# A minibinder against a YybH family protein

Our target was a YybH family protein from Pseudomonas veronii, possibly just one domain of it.

Target sequence: MPSTAPQLEQIKTTLQQIQDLWHQGKADDVVSHYASDAILTGEGIPVVVRGSEQLQQGLAGLLASAPDANFDIRIGRVLAEDVAETWITVSAQSSGLALRALLVWVRIGGAWQIKSESFSAGGSF

The starting design was a 65-residue minibinder: SPPPFAFYDKEGDLLMSFRGKFPKNLDVEKVKKGPIEFEDDDYIYFAEYKEVSGQDVYIVTHEPR

A model of the two together, with the target as the first chain:
């Protein structure tokens, strides 16, 4: 992984903070790392999840099902000064959960927030 | 492979499902009183309630009959 770009280093730090909050059961704090207009969808979701209420419900459900989830960046790309994407794996030993996800990040006020997320089953690229 | 699971909102509507076939609606009032089992022709379902960060979460898994 080309890891020398400062944007990707900052995003890696942010994702680690999200993982720590996840392990603490703090779904509301995890949601705060999503942009206010973020969207989330993926395999098995019949609609596009949007808005803070739907995100809170969905992320709370995922946290409840896989509280030990770990997030690993597999591919990171800087698309613009304040825009990046990461292709991650999400795995949880307790449930056998294995997902891969695309996250699109935007930097707003010096903080990287998730603008879009799409995931599917499978833990490899 | 990971076990199939699904989440339902407080109205009992299917919010997310993963690697499985799940009913569109769940009797969340019954599940909130305690875990339940139910079945159709193909699966035995196990439903339970949890509270996470102030959200009511209804989780269902299944296994073959």
């Amino acid at each position: 992984m080309p890891s020398t770009a400062p944007q990707l280093e900052q995003i890696k730090t942010t994702l680690q903070q999200i993982q720590d909050l996840w392990h603490q059961g703090k779904a509301d704090d995890v949601v705060s790392h999503y942009a206010s207009d973020a969207i989330l969808t993926g395999e098995g979701i019949p609609v596009v999840v949007r808005g803070s209420e739907q995100l809170q419900q969905g992320l709370a459900g995922l946290l409840a099902s896989a509280p030990d989830a770990n997030f690993d960046i597999r591919i990171g790309r800087v698309l613009a000064e304040d825009v990046a994407e990461t292709w991650i794996t999400v795995s949880a030993q307790s449930s056998g959960l294995a997902l891969r996800a695309l996250l699109v990040w935007v930097r707003i006020g010096g903080a990287w927030q998730i603008k879009s997320e799409s995931f599917s089953a499978g833990g490899s690229f | 492979s990971p076990p199939p699971f699904a989440f339902y909102d407080k109205e009992g509507d299917l919010l997310m499902s993963f690697r499985g076939k799940f009913p569109k609606n769940l009797d969340v009032e019954k599940v909130k009183k305690g875990p339940i089992e139910f079945e159709d022709d193909d699966y035995i379902y196990f439903a339970e309630y949890k509270e996470v960060s102030g959200q009511d979460v209804y989780i269902v898994t299944h296994e073959p009959r």

The site ran along the target's helix from Q56 to S65, with A27 and D28 to one side. It also took in the loop from E43 to P46, the stretch from S94 to L99, and the strand residues F119 and A121.

All the structures and outcomes you'll meet were computed, with designs judged at the modelled interface, and none was measured. In each round, a script changed one binder residue in the best design so far, which I'll call the current lead.

## The binder's second strand and its flanking loops

We began with M16L, which, per the model, probably impaired recognition of the target. The binder's M16, on its second strand, had rested against the target's I45, G58 and L62. With leucine there, the complex could not be modelled confidently, so I can only suggest that a shorter, branched side chain fitted this hydrophobic patch less well. Methionine stayed.

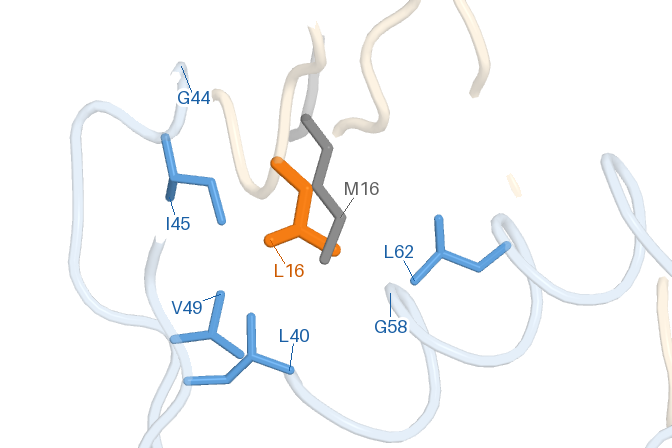
M16L near the target's I45, G58 and L62, with the old side chain in gray, the new one in orange and target residues in blue. These views use one predicted model apiece and draw its polar contacts as dashes; the text follows the consensus of the predictions, so the two can differ.

The R19Y variant was predicted to associate more readily than the starting design, and it became the current lead. Arginine, in the loop after that strand, had leaned on the target's A121. Tyrosine instead lay against the target's L97 and hydrogen-bonded to the backbone of A98. A ring that covers a leucine while offering a polar group plausibly suited this strand edge, even though the binder's K50 lost its hydrogen bond to the target's A64 backbone.

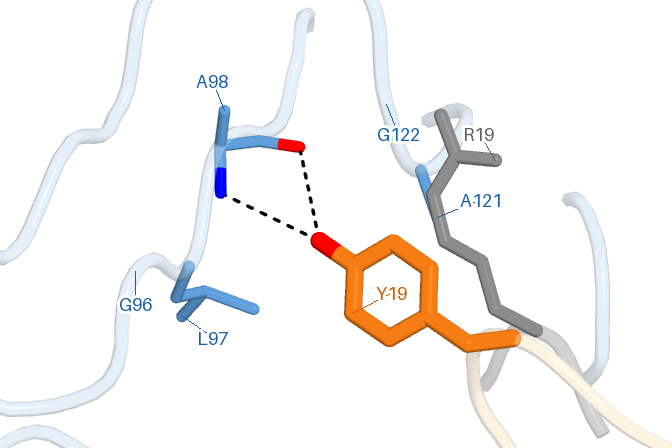
R19Y with the target's L97, A98 and A121.

Following L14F, predicted binding was reduced. The binder's L14, in the loop before the second strand, had sat against the target's P46. The phenylalanine version gave no trustworthy placement, so crowding by the larger ring is only a guess. Leucine was retained.

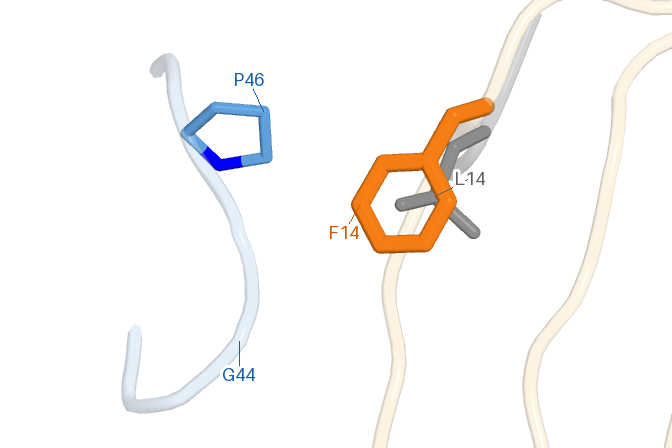
L14F beside the target's G44 and P46.

## Along the target's helix and out to its S95 loop

Here's my read of the prediction for Q55W: probably no real difference in affinity. The binder's Q55, on the fifth strand, had hydrogen-bonded to the target's Q56 and touched both Q56 and A60. Tryptophan bonded to the target's D28 instead and spread over E53, Q56, Q57 and A60. Covering more of this largely polar surface apparently bought nothing, and the current lead stood.

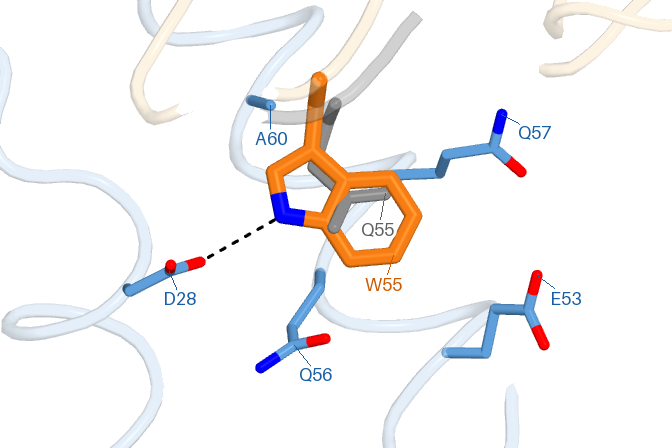
Q55W among the target's D28, E53, Q56, Q57 and A60.

The F5H mutant was expected to bind less avidly than the current lead. On the binder's first strand, F5 had lain against the target's S65 and L97, whereas histidine only grazed S65. The smaller, more polar ring probably gave up useful hydrophobic contact with the leucine, and the change was dropped.

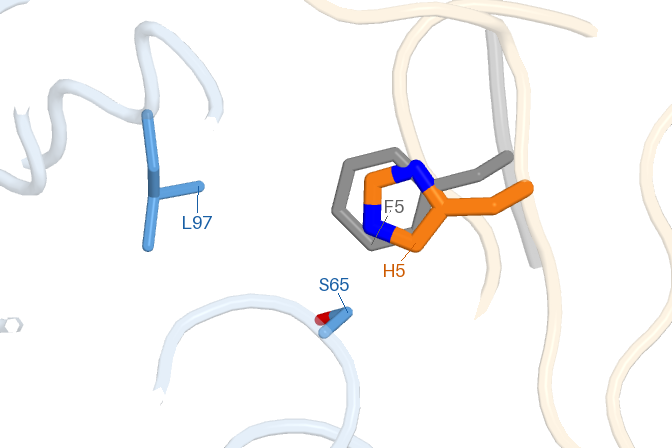
F5H next to the target's S65 and L97.

According to the model, L15M probably enhanced recognition, and it was carried forward. Leucine at this second-strand position had touched only the target's Q57, while methionine also reached V49 and G58. Its longer, flexible chain may have settled more easily against the helix in this version of the binder.

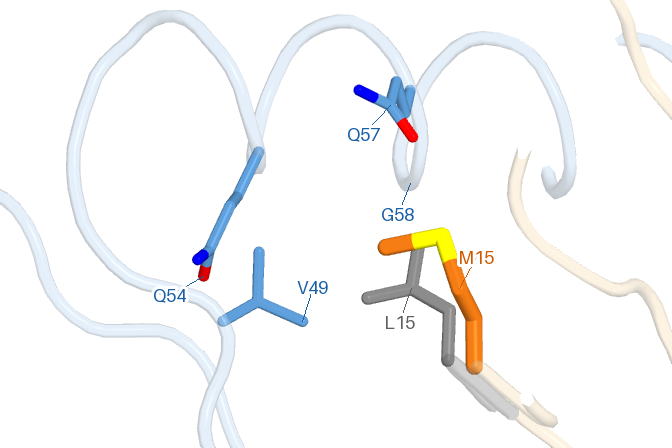
L15M with the target's V49, Q57 and G58.

With P3I, the binder was computed to associate more readily, giving a new current lead. Proline, in the binder's opening loop, had hardly met the target's S95. Isoleucine formed a backbone-to-backbone hydrogen bond with it, and the binder's V57 picked up the target's A64. Remember that proline has no backbone NH and restricts the chain's shape, so removing it may be what allowed that pairing.

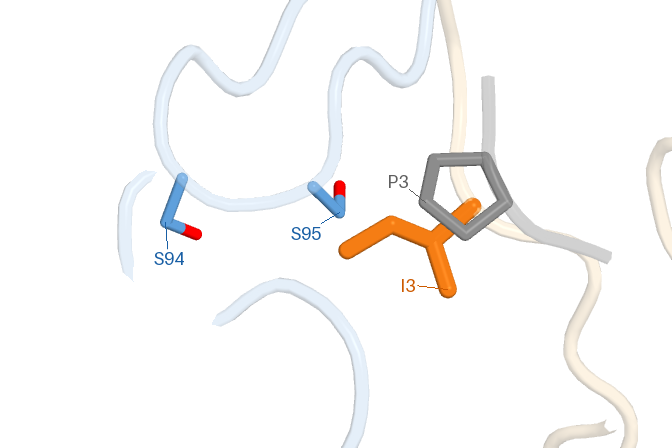
P3I alongside the target's S94 and S95.

After Q55Y, modelled binding was weaker, so glutamine remained. The binder's Q55 had been touching the target's Q56, Q57 and A60. Tyrosine left Q57, touched D28, and hydrogen-bonded to both D28 and Q56, while the binder's K10 gained a salt bridge to the target's E53. However, the binder's S53 lost its contact and backbone hydrogen bond with the target's D28. Tyrosine may have displaced a useful neighbour, though tryptophan had also reached D28 without a penalty, so that explanation is uncertain.

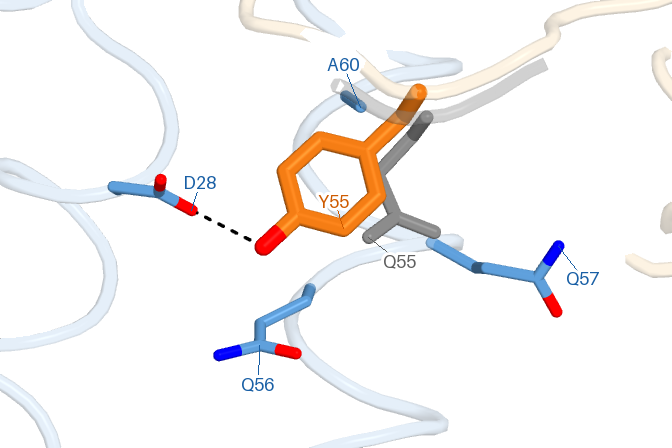
Q55Y near the target's D28, Q56, Q57 and A60.

## Hydrophobic side chains on the second strand

I read M16F as a large loss in predicted affinity, and it was discarded. Where the binder's methionine had met the target's I45, G58 and L62, phenylalanine kept the first two, left L62, and added L40, V49 and F119. The binder's Q55 also came away from the target's Q57, and its V57 from the target's A64. My inference is that the rigid ring disturbed the fit along the helix. With leucine also faring worse, shape seemed to matter as well as hydrophobicity.

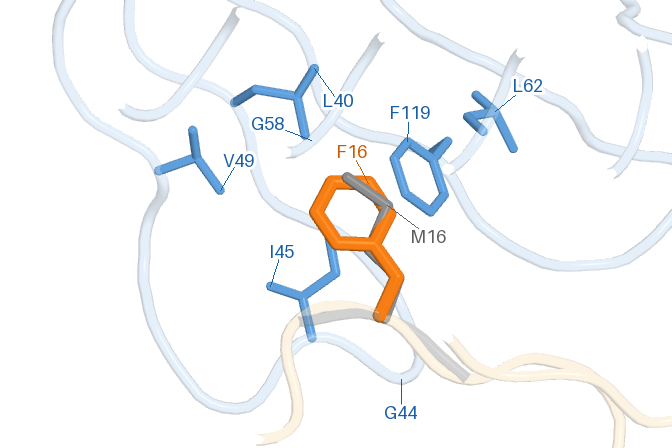
M16F among the target's L40, I45, V49, G58, L62 and F119.

The M15F mutant was predicted to bind far less avidly than the current lead, which kept its methionine. Phenylalanine preserved the contacts with the target's Q57 and G58 and added V49. But the binder's S17 lost a hydrogen bond to the target's G44 backbone, and the binder's Q55 again left the target's Q57. Perhaps the ring was too bulky for a gap that had accepted leucine and methionine.

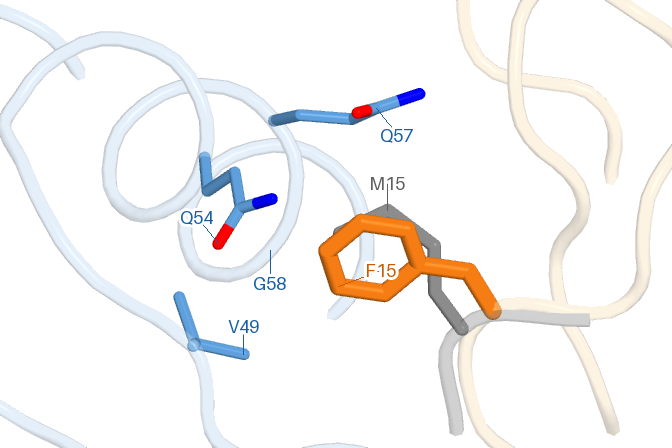
M15F against the target's V49, Q57 and G58.

Per the model, F18L probably enhanced recognition by a wide margin, and it joined the current lead. The binder's F18 had lain against the target's L62, L97, L99 and F119, yet leucine touched only E43. The binder's M16 exchanged the target's G58 for F119, its S17 lost a hydrogen bond to the target's G44 backbone, and its V52 left the target's A64.

Those contacts don't explain so large a gain. One possibility is that the ring had been crowding the interface, and a smaller side chain let methionine settle against the target's F119.

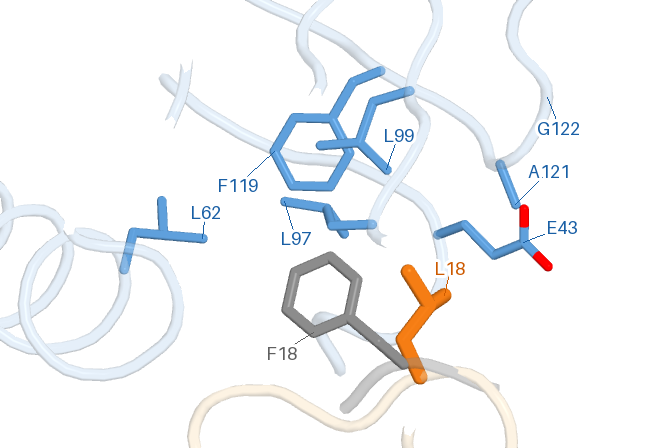
F18L with the target's E43, L62, L97, L99 and F119.

## The rim of the interface

The E11D variant was predicted to associate about as readily as the current lead and was not adopted. Neither acid at this binder loop position made lasting contact with the target, so shortening the side chain while keeping its charge presumably altered little.

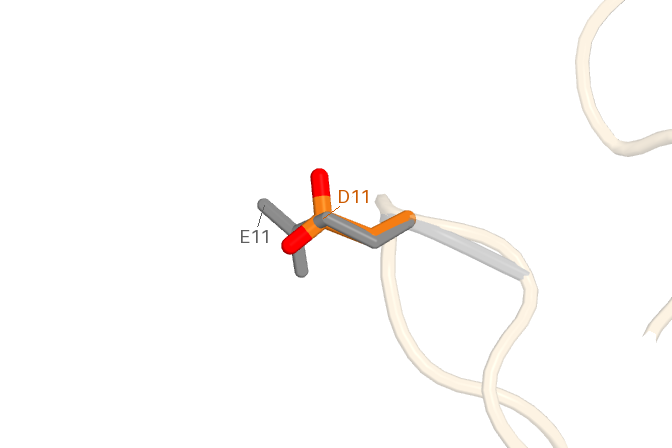
E11D, with no target residue close enough to be drawn.

Following D56E, computed binding was likewise essentially unaltered, and aspartate stayed. This position lay on the binder's fifth strand between Q55 and V57, both of which touched the target, but neither acid engaged it steadily. Side chains alternate between the faces of a strand, so this one probably pointed away.

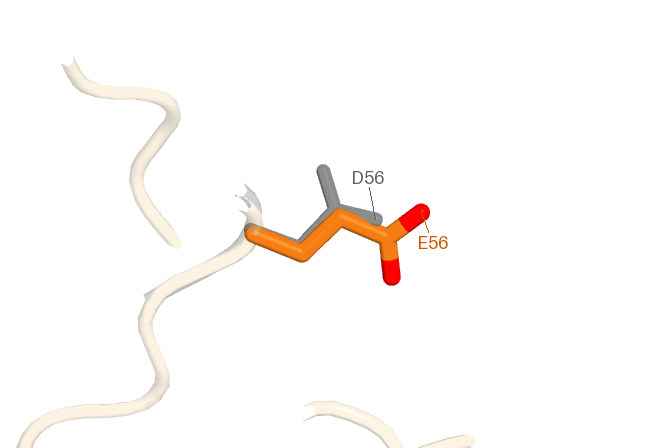
D56E, with no target residue near enough to appear.

My reading of I59T was that predicted affinity hardly moved. Farther along the same strand, isoleucine had rested on the target's A64, while threonine merely brushed A64 and S65. That small hydrophobic contact seemed to contribute little, though the current lead kept isoleucine.

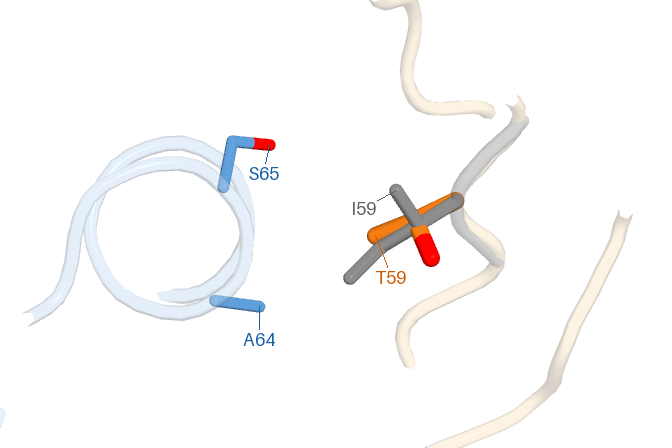
I59T beside the target's A64 and S65.

The K10E mutant was expected to bind much as the current lead did, and it was set aside. Lysine in this binder loop had only skimmed the target's Q57, and glutamate found no steady partner. That even a charge reversal made no clear difference suggested that the position mostly faced solvent.

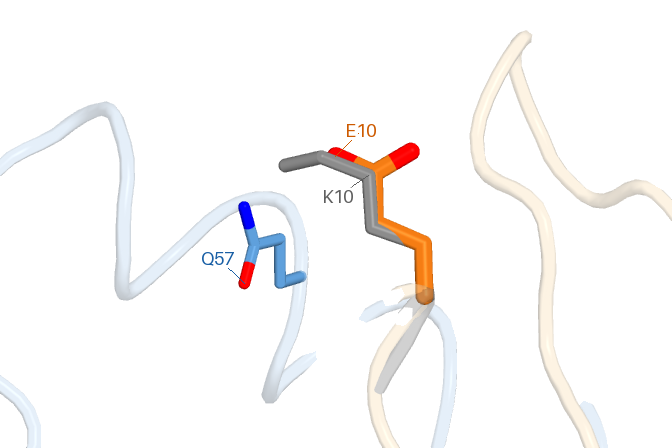
K10E near the target's Q57.

## Across the binding face

In the model, M16V probably impaired recognition severely, so methionine was kept. The binder's M16 had by now been spanning the target's I45, L62 and F119, and valine reached only I45. It was probably too short to fill the space. Leucine, phenylalanine and valine had each fallen behind, which pointed to a need for both reach and flexibility.

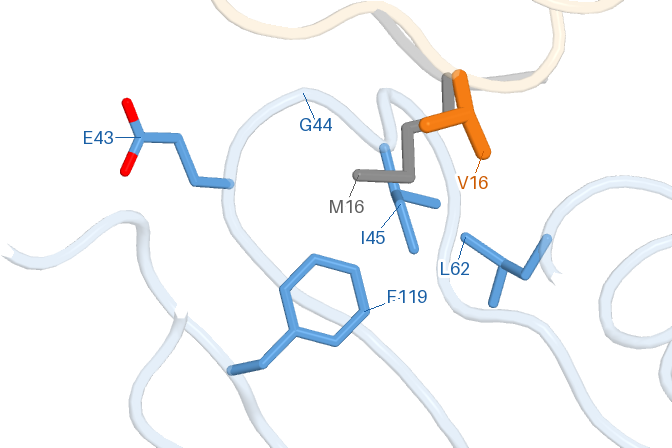
M16V with the target's I45, L62 and F119.

The V52N variant was computed to associate less readily than the current lead and was rejected. Valine, on the binder's fourth strand, had rested on the target's A60. Asparagine gave that up and hydrogen-bonded to the target's G25 backbone, while the binder's S53 lost its own bond to G25 and its contact with the target's A27. The binder's K10 gained a salt bridge to the target's E53, but that apparently did not compensate. Much as with Q55Y, a new hydrogen bond seemed to come at the serine's expense.

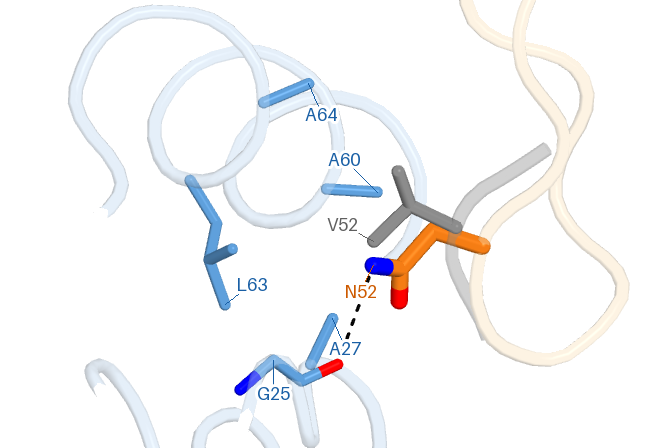
V52N near the target's G25, A27 and A60.

With I3A, predicted binding was about the same, and isoleucine remained. Alanine lost the packing against the target's S95 but preserved the backbone-to-backbone hydrogen bond. This supported the idea that the earlier gain came from replacing proline and owed little to isoleucine's bulk.

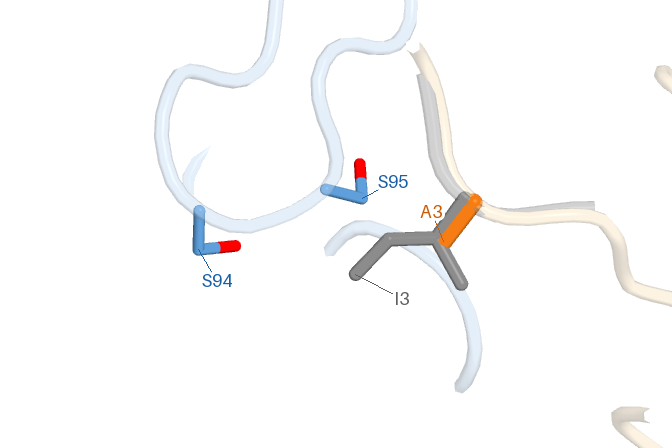
I3A alongside the target's S94 and S95.

As I read the model, M15L probably made no real difference to affinity, so methionine stayed. Both side chains now touched only the target's Q57. Methionine's earlier advantage had come with contacts to the target's V49 and G58, and these had since gone as other positions changed. Its benefit therefore seemed to depend on the surrounding design.

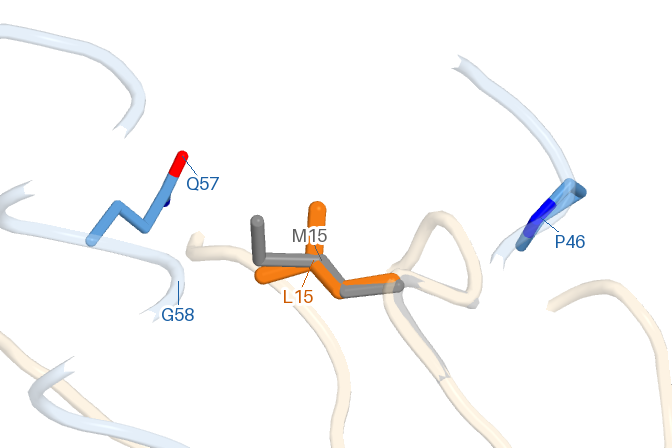
M15L with the target's P46, Q57 and G58.

## The interface as a whole

The best design carried P3I+L15M+F18L+R19Y. It was predicted to bind far better than the starting design, with a confidently modelled interface.

Final sequence: SPIPFAFYDKEGDLMMSLYGKFPKNLDVEKVKKGPIEFEDDDYIYFAEYKEVSGQDVYIVTHEPR

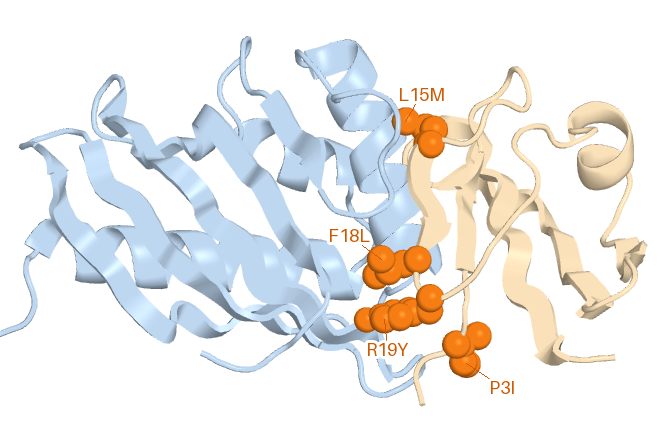
The whole final complex, with the target in pale blue, the binder in pale orange and the side chains that differ from the start as orange spheres.

So what does this target want from a binder? At the centre, the predictions favored methionine at binder position 16, reaching the target's I45, L62 and F119. They strongly preferred leucine to phenylalanine at position 18, and accepted methionine or leucine at 15 in the final setting.

Aromatic rings were favored where they could meet the target's L97: phenylalanine at binder position 5, and tyrosine at 19, which also bonded to the target's A98 backbone. Position 3 did best with a non-proline residue pairing its backbone with the target's S95. The binder's S17 made a similar pairing with the target's G44, and its F7 and V57 lay along the target's helix, though none of those three was varied.

At the helix's outer side, the predictions favored keeping the binder's V52 against the target's A60 and leaving its S53 free to bond to the backbone of the target's G25, A27 and D28. Glutamine sufficed at binder position 55, and positions 10, 11, 56 and 59 tolerated the changes tried.

The predictions argued against phenylalanine at binder positions 14, 15, 16 and 18, branched replacements for M16, histidine at 5, and changes such as V52N and Q55Y that took partners from the binder's S53. Here, a side chain's fit with its neighbours was a better guide than how many target residues it touched.